How does a small protein grip a surface where greasy side chains, charged groups and bare backbone lie side by side? Each needs a different kind of partner to make up for the water it loses. That is the problem at this site of helices, strands and loops on a DUF2188 domain-containing protein from Caulobacteraceae.

Here is the target, possibly one domain of the full protein: MVQIISVEPFAHGWAVRQAAVDNPEIFTSGAKAEDAALRLGARLAQAGGATEIRIYLRDGTLGGRFLCPAVEALEA

And here is the starting minibinder, 85 residues long: SSPARMSRDVREENGRVTIEVTIRAGGKEYILTATAPLDENGKPSEEALEFFRRLLGLARRLMDDLQAFREEARAVRREFEERNQ

In silico complex, binder last:
């Protein structure tokens, strides 16, 4: 099971979307949106399962993907 | 356990450049893949280069955060074990 987080263009800014969440978080800066998506994806991967972050460019094409694998139980 | 490590691979294929960054932490691999077209001179646009720089910065921040998280978790575990001997 892979959770998806997307950074997408939205009006004059950027939206960070999670598949299971209806209300995206909106940013004026792409860098801030990317940072927020990365932190969220790392947290979700630590808590639940593999997470993929998709970063779209202003023209709507996929520019990058960041795969965070599921984290094993805490190291003994 | 070992500290987080990052490696980078760059390949060009079919008029595109792809960067793959692998971060190894806690026995896991975190993989960033980014791609952009090359111009007629075989170079990415300035916008693509800026995007790549941002993504590399994000990868480094993730690496730093994973390292800090692991060190904090170890400290908590050690304190717990000392109290519960």
């Amino acid at each position: 099971m892979v959770q998806i987080i997307s950074v997408e263009p939205f009006a004059h800014g950027w939206a960070v979307r999670q598949a299971a969440v209806d209300n995206p978080e909106i940013f004026t800066s792409g860098a801030k949106a990317e940072d927020a998506a990365l932190r969220l994806g790392a947290r979700l991967a630590q808590a639940g399962g593999a997470t993929e972050i998709r970063i779209y460019l202003r023209d709507g094409t996929l520019g990058g993907r960041f795969l965070c694998p599921a984290v094993e139980a805490l190291e003994a | 356990s070992s500290p987080a490590r990052m490696s980078r691979d760059v390949r060009e294929e079919n008029g595109r450049v792809t960067i793959e960054v692998t971060i190894r932490a806690g026995g896991k691999e975190y993989i960033l893949t980014a791609t952009a077209p090359l111009d007629e001179n075989g170079k990415p646009s300035e916008e693509a280069l800026e995007f790549f720089r941002r993504l590399l910065g994000l990868a480094r921040r993730l690496m730093d955060d994973l390292q800090a998280f692991r060190e904090e978790a170890r400290a908590v575990r050690r304190e717990f074990e000392e109290r519960n001997q």

Every structure and binding verdict that follows is computed, not measured. Each candidate is built from the best design so far, the parent sequence, and compared with it. At the outset, the binder cannot be placed reliably on the target.

We begin with p.Ala34Thr/p.Ala59Tyr, in predicted binding a step backward from the parent sequence. The changes sit in the binder's third strand and first helix, respectively. Neither design docks convincingly, so contacts cannot explain the difference.

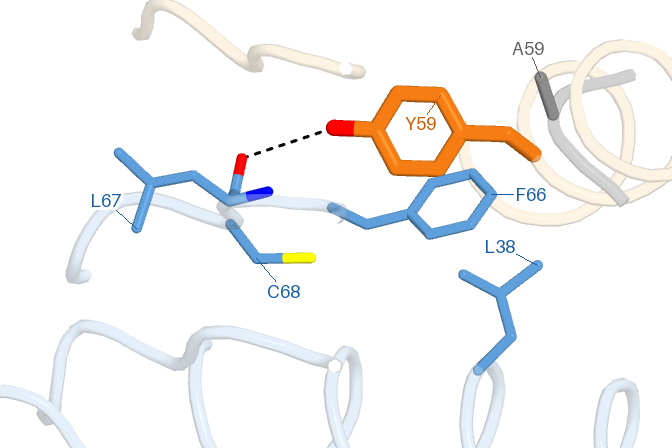
Binder change p.Ala59Tyr, old side chain gray and new orange, with target Leu38, Phe66, Leu67 and Cys68 in blue. Here and below, any dashes link polar atoms that lie close in one sampled model; some don't hold up in repeat predictions, and the text doesn't count them.

Next, p.Lys28Leu/p.Met63Phe strengthens modelled binding and becomes the parent sequence. A defined complex appears, with Leu28 on the binder's strand lying against target loop residues Pro69 and Val71. Leucine plausibly suits that nonpolar patch better than charged lysine. Phe63, in the helix, makes no lasting target contact but may contribute indirectly.

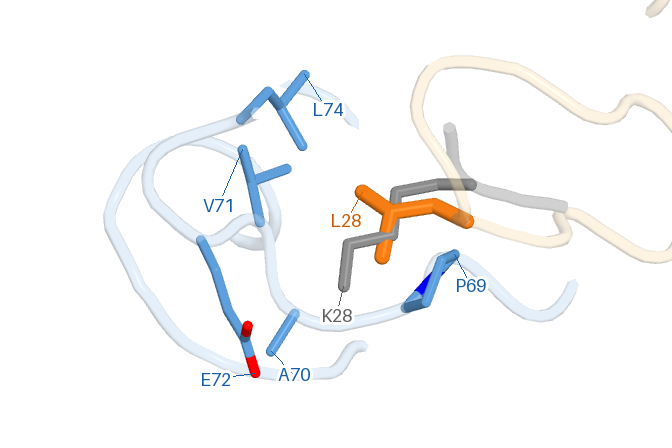
Change p.Lys28Leu with target Pro69, Val71 and Leu74.

Candidate p.Leu28Tyr/p.Glu29Val is predicted to be strongly unfavorable for binding. The binder loses its defined placement. Its Glu29 only grazes target Leu67 and Pro69 in the parent, so a bulky, more polar tyrosine at position 28 is the likelier culprit.

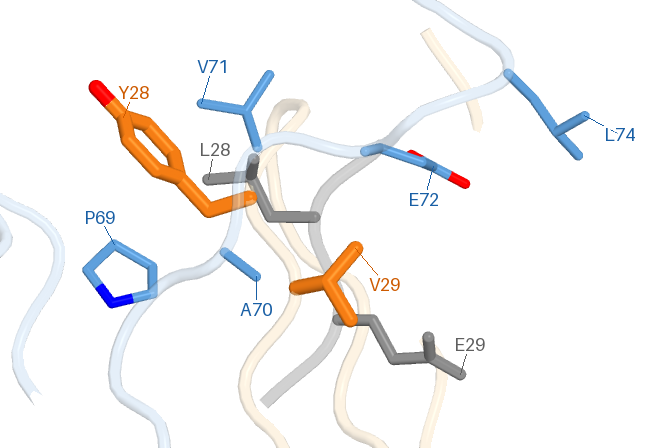
Changes p.Leu28Tyr/p.Glu29Val with target Pro69, Val71 and Leu74.

The computed verdict on p.Thr33Ala/p.Leu55Arg is a large setback. No reliable complex remains. Binder Thr33 bonds to target Arg65 through the backbone, which alanine could also do. Suspicion therefore falls on the helix, where arginine puts a charge in place of a leucine brushing the target's hydrophobic Ile55.

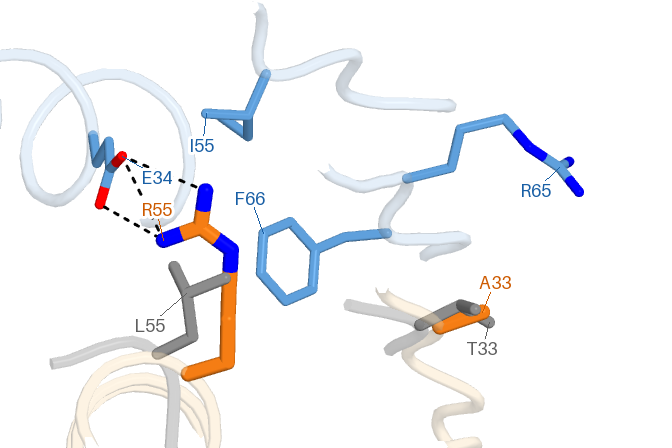
Changes p.Thr33Ala/p.Leu55Arg with target Glu34, Ile55, Arg65 and Phe66.

The p.Tyr30Trp/p.Arg54Glu candidate is dropped, as it is expected to bind worse. In the parent, Tyr30 rests on target Cys68 and Pro69, while Arg54 touches target Ala31 and forms a salt bridge with Glu34. Docking now becomes uncertain, perhaps from the larger ring, perhaps from setting acid against acid.

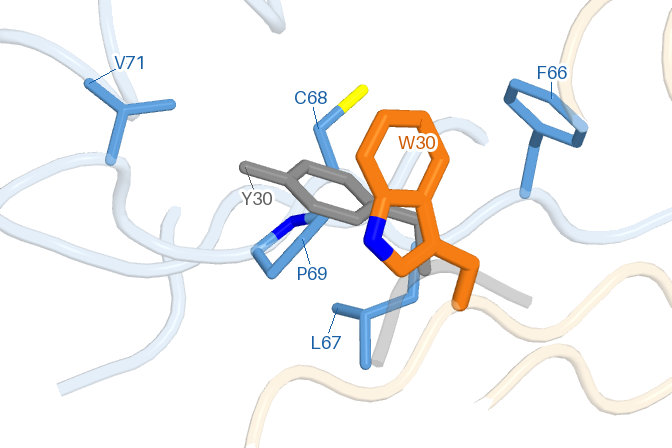
Change p.Tyr30Trp with target Cys68, Pro69 and Val71.

For predicted binding, p.Arg54Ile/p.Leu62Gly is a long step backward. Again the binder finds no clear position. Isoleucine cannot keep the bridge to target Glu34, and although binder Leu62 only skims target Ala42, a flexible glycine there may loosen the helix.

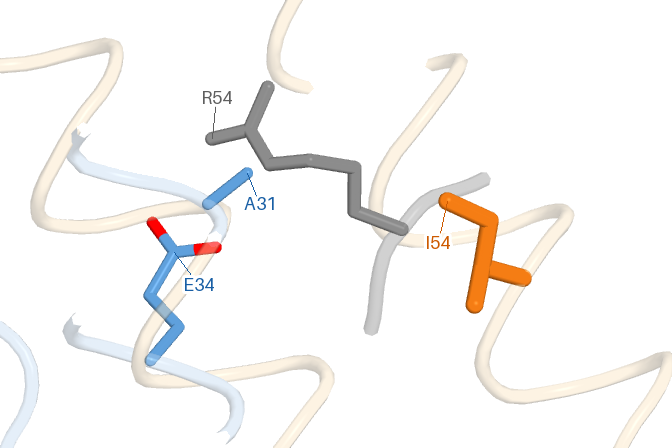
Change p.Arg54Ile, overlaid on the parent's pose, with target Ala31 and Glu34.

Candidate p.Leu56Pro/p.Arg61Lys strengthens computed binding and is carried forward. Helix position 61 trades a salt bridge with target Asp35 for packing against Asp35 and Leu38, still near the like charge of Arg39. Binder Glu47 gains contacts with target Leu57 and Arg58, while binder Arg54 leaves Ala31. Position 56 has no consistent contact before or after. Proline usually strains a helix and might reshape this one, but neither change can be credited alone.

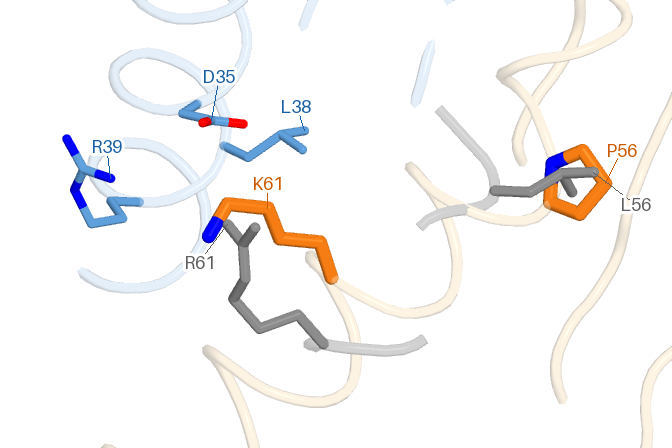
Changes p.Leu56Pro/p.Arg61Lys with target Asp35, Leu38 and Arg39.

The single change p.Glu29Tyr is unfavorable for modelled binding. Either side chain at this strand position merely grazes target Pro69, so the contacts offer no explanation.

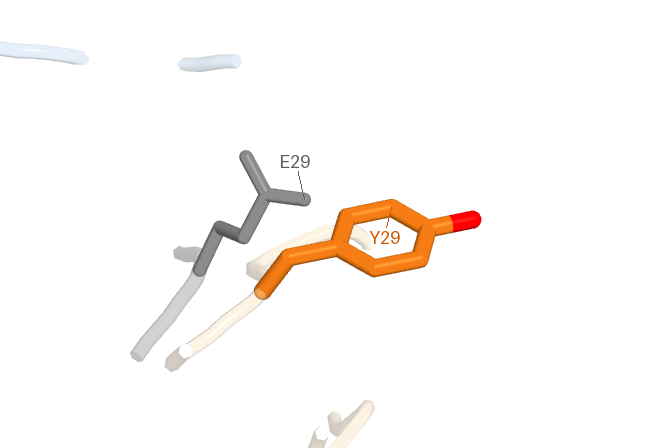
Change p.Glu29Tyr, with no target residue near enough to draw.

For p.Leu58Ile/p.Lys61Ala, the prediction is a severe setback. The parent's Leu58 nestles against target Leu38 and Phe66, and its Lys61 against Asp35 and Leu38. Isoleucine branches closer to the backbone and alanine has little reach, so either could explain why the complex is no longer well defined.

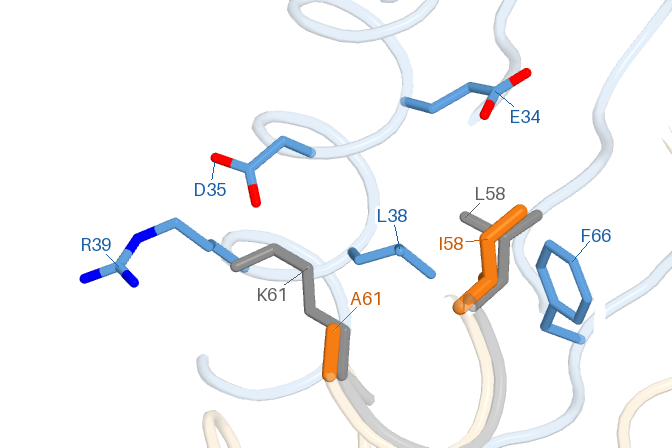
Changes p.Leu58Ile/p.Lys61Ala with target Asp35, Leu38 and Phe66.

The p.Thr33Glu candidate is a keeper, predicted to bind better. This strand position retains its backbone hydrogen bond to target Arg65 and adds a salt bridge to the same residue. With nothing else changed, that charge pairing is the likely reason.

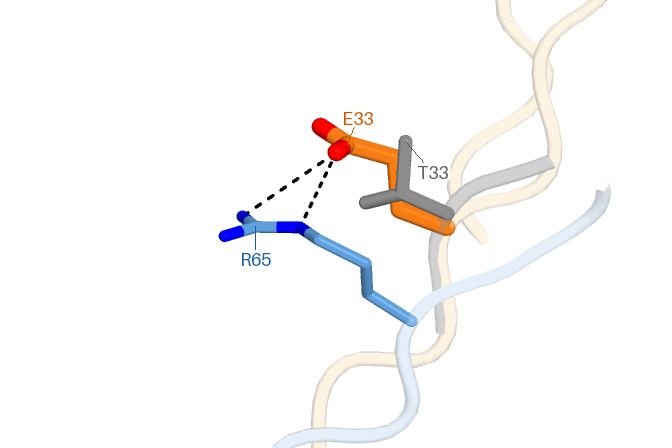
Change p.Thr33Glu with target Arg65.

In modelled binding, p.Glu29Arg/p.Leu58Glu falls far behind the parent sequence. No dependable docking survives. Binder position 29 is peripheral, whereas Leu58 lies against target Leu38 and Phe66, where burying a carboxylate is probably costly.

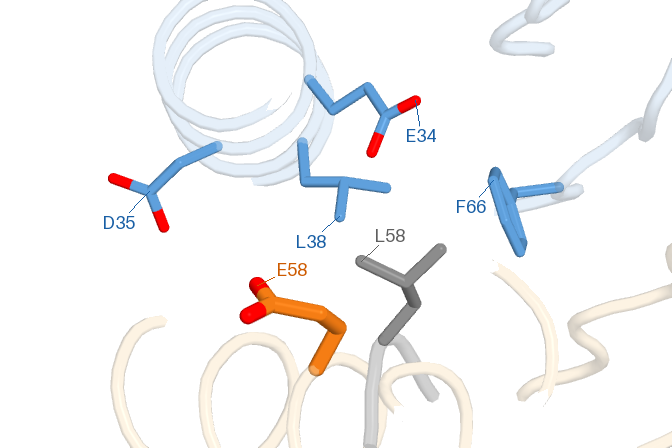
Change p.Leu58Glu with target Glu34, Asp35, Leu38 and Phe66.

Candidate p.Glu33Thr/p.Phe51Leu leaves predicted binding about the same, so the parent stays. The bridge to target Arg65 disappears, and where the helix's Phe51 covers target Ile55, Leu57, Gly63 and Gly64, leucine reaches only Gly63. Binder Leu62 also loses target Phe66. Relief of repulsion between binder Glu47 and target Asp59 may compensate, though the contacts do not fully explain the tie.

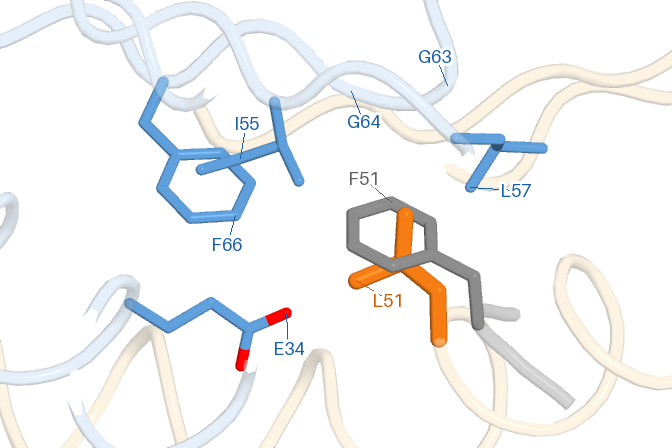
Change p.Phe51Leu with target Ile55, Leu57, Gly63 and Gly64.

The pair p.Val17Ile/p.Thr35Ser is favorable for computed binding, and both are kept. Position 17, in the binder's second strand, has no persistent target contact, and Ser35 preserves the backbone bond to target Gly63. Binder Tyr30 regains contact with target Cys68, suggesting a subtle adjustment in how the sheet sits.

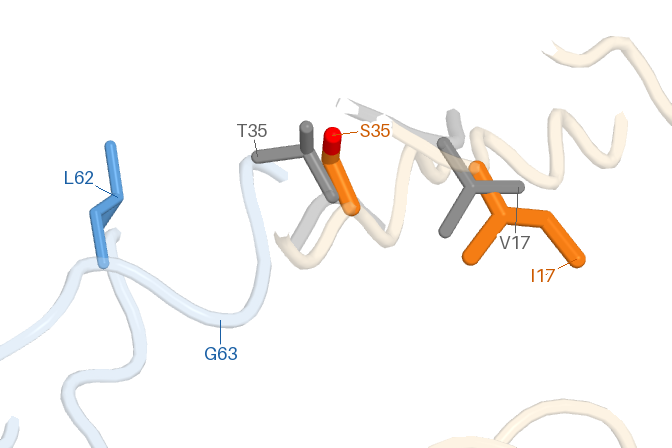
Changes p.Val17Ile/p.Thr35Ser with target Leu62 and Gly63.

The modelled result for p.Leu58Phe/p.Asp65Met is a setback. On the helix, Phe58 keeps target Glu34 and Phe66 but loses Leu38, and Lys61 slips off target Asp35. Met65 settles against target Leu38 and Arg39, and binder Arg70 reaches Val71, but these additions apparently do not compensate.

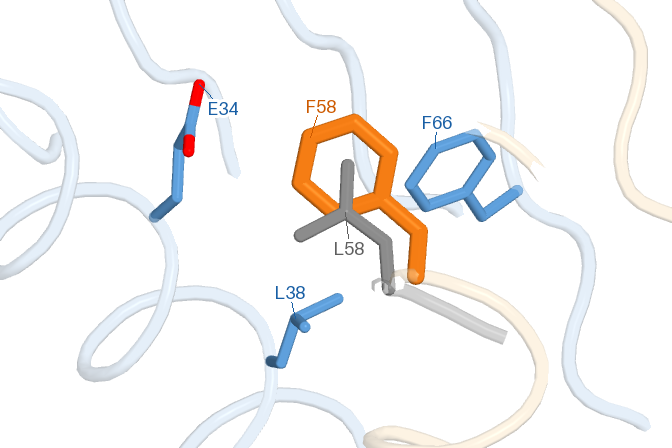
Change p.Leu58Phe with target Glu34, Leu38 and Phe66.

We discard p.Ile31Thr/p.Glu33Ser, which is expected to bind less well. Binder Ile31 both packs against target Leu67 and pairs with its backbone, whereas threonine hardly touches it. Ser33 hydrogen-bonds to the backbone of target Arg65 but forfeits the salt bridge. Binder Leu28 and Tyr30 lose Pro69 and Cys68, respectively, as though this end of the strand were lifting.

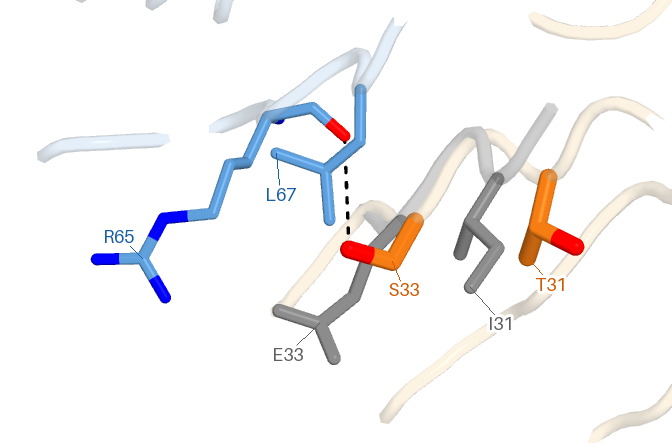
Changes p.Ile31Thr/p.Glu33Ser with target Arg65 and Leu67.

In computed binding, p.Ala34Ile/p.Leu62Phe is a major step backward. Strand position 34 still only skims target Gly63 and Gly64. Helix position 62 adds target Ala42 and Ile53 to Leu38 and Cys68, while binder Lys61 bridges to Asp35 but leaves Leu38. The contacts do not account for the loss, although crowding is possible.

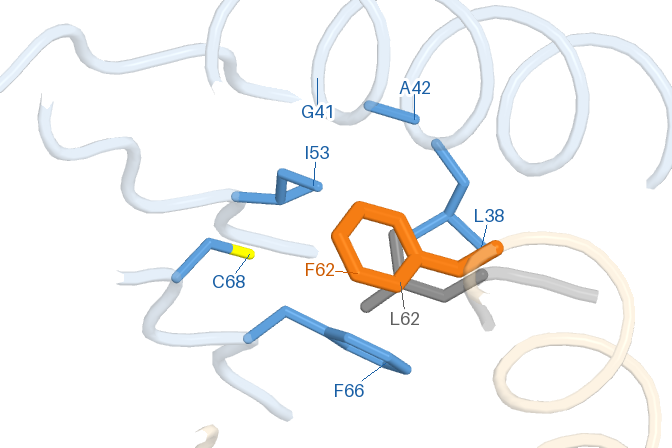
Change p.Leu62Phe with target Leu38, Ala42, Ile53 and Cys68.

Candidate p.Phe52Met/p.Asp65Asn strengthens predicted binding and is adopted. Where the helix's Asp65 barely meets the target, Asn65 hydrogen-bonds to the backbone of Leu38 and leans on Arg39, plausibly because an amide can donate a hydrogen bond. Binder Lys61 swaps packing for a salt bridge with target Asp35, and binder Leu58 loses Leu38. Position 52 makes no stable contact, but an indirect role remains possible.

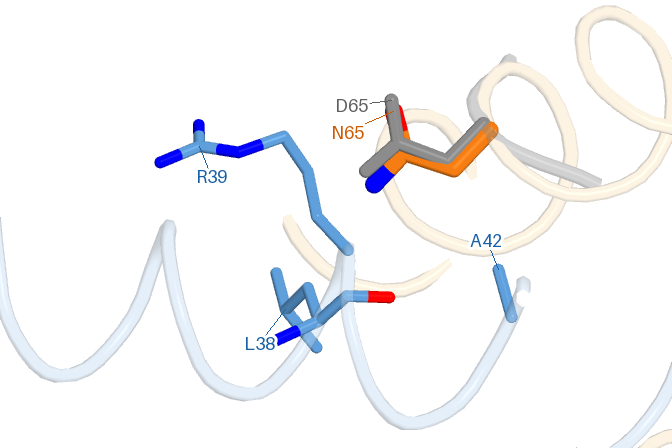
Change p.Asp65Asn with target Leu38, Arg39 and Ala42.

That candidate is the best overall, with a confidently modelled interface and far better predicted binding than the start. It carries p.Val17Ile/p.Lys28Leu/p.Thr33Glu/p.Thr35Ser/p.Phe52Met/p.Leu56Pro/p.Arg61Lys/p.Met63Phe/p.Asp65Asn.

Its sequence is: SSPARMSRDVREENGRITIEVTIRAGGLEYILEASAPLDENGKPSEEALEFMRRLPGLARKLFDNLQAFREEARAVRREFEERNQ

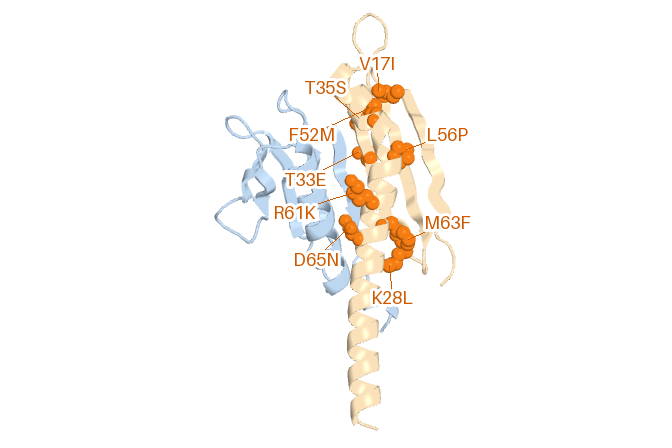
The whole final complex, target pale blue and binder pale orange, with side chains that differ from the start as orange spheres.

So what does this target want? The predictions favor a strand and a helix working together. The strand pairs its backbone at positions 31, 33 and 35 with target Leu67, Arg65 and Gly63. It does best with leucine at 28, tyrosine at 30 and isoleucine at 31 along the nonpolar stretch from Leu67 to Val71, and an acid at 33 facing Arg65.

On the helix, the predictions favor hydrophobic residues at 51 and 55 and leucines at 58 and 62, covering the region around target Phe66 and Leu38. Polar partners line the rim: Arg54 for target Glu34, Lys61 for Asp35, and Asn65 for the Leu38 backbone. They argue against charge at 55 or 58, losing the positive charge at 54, bulkier rings at 28, 30, 58 or 62, and glycine at 62, though each of those warnings comes from paired changes. Extra contacts alone do not ensure better predicted binding.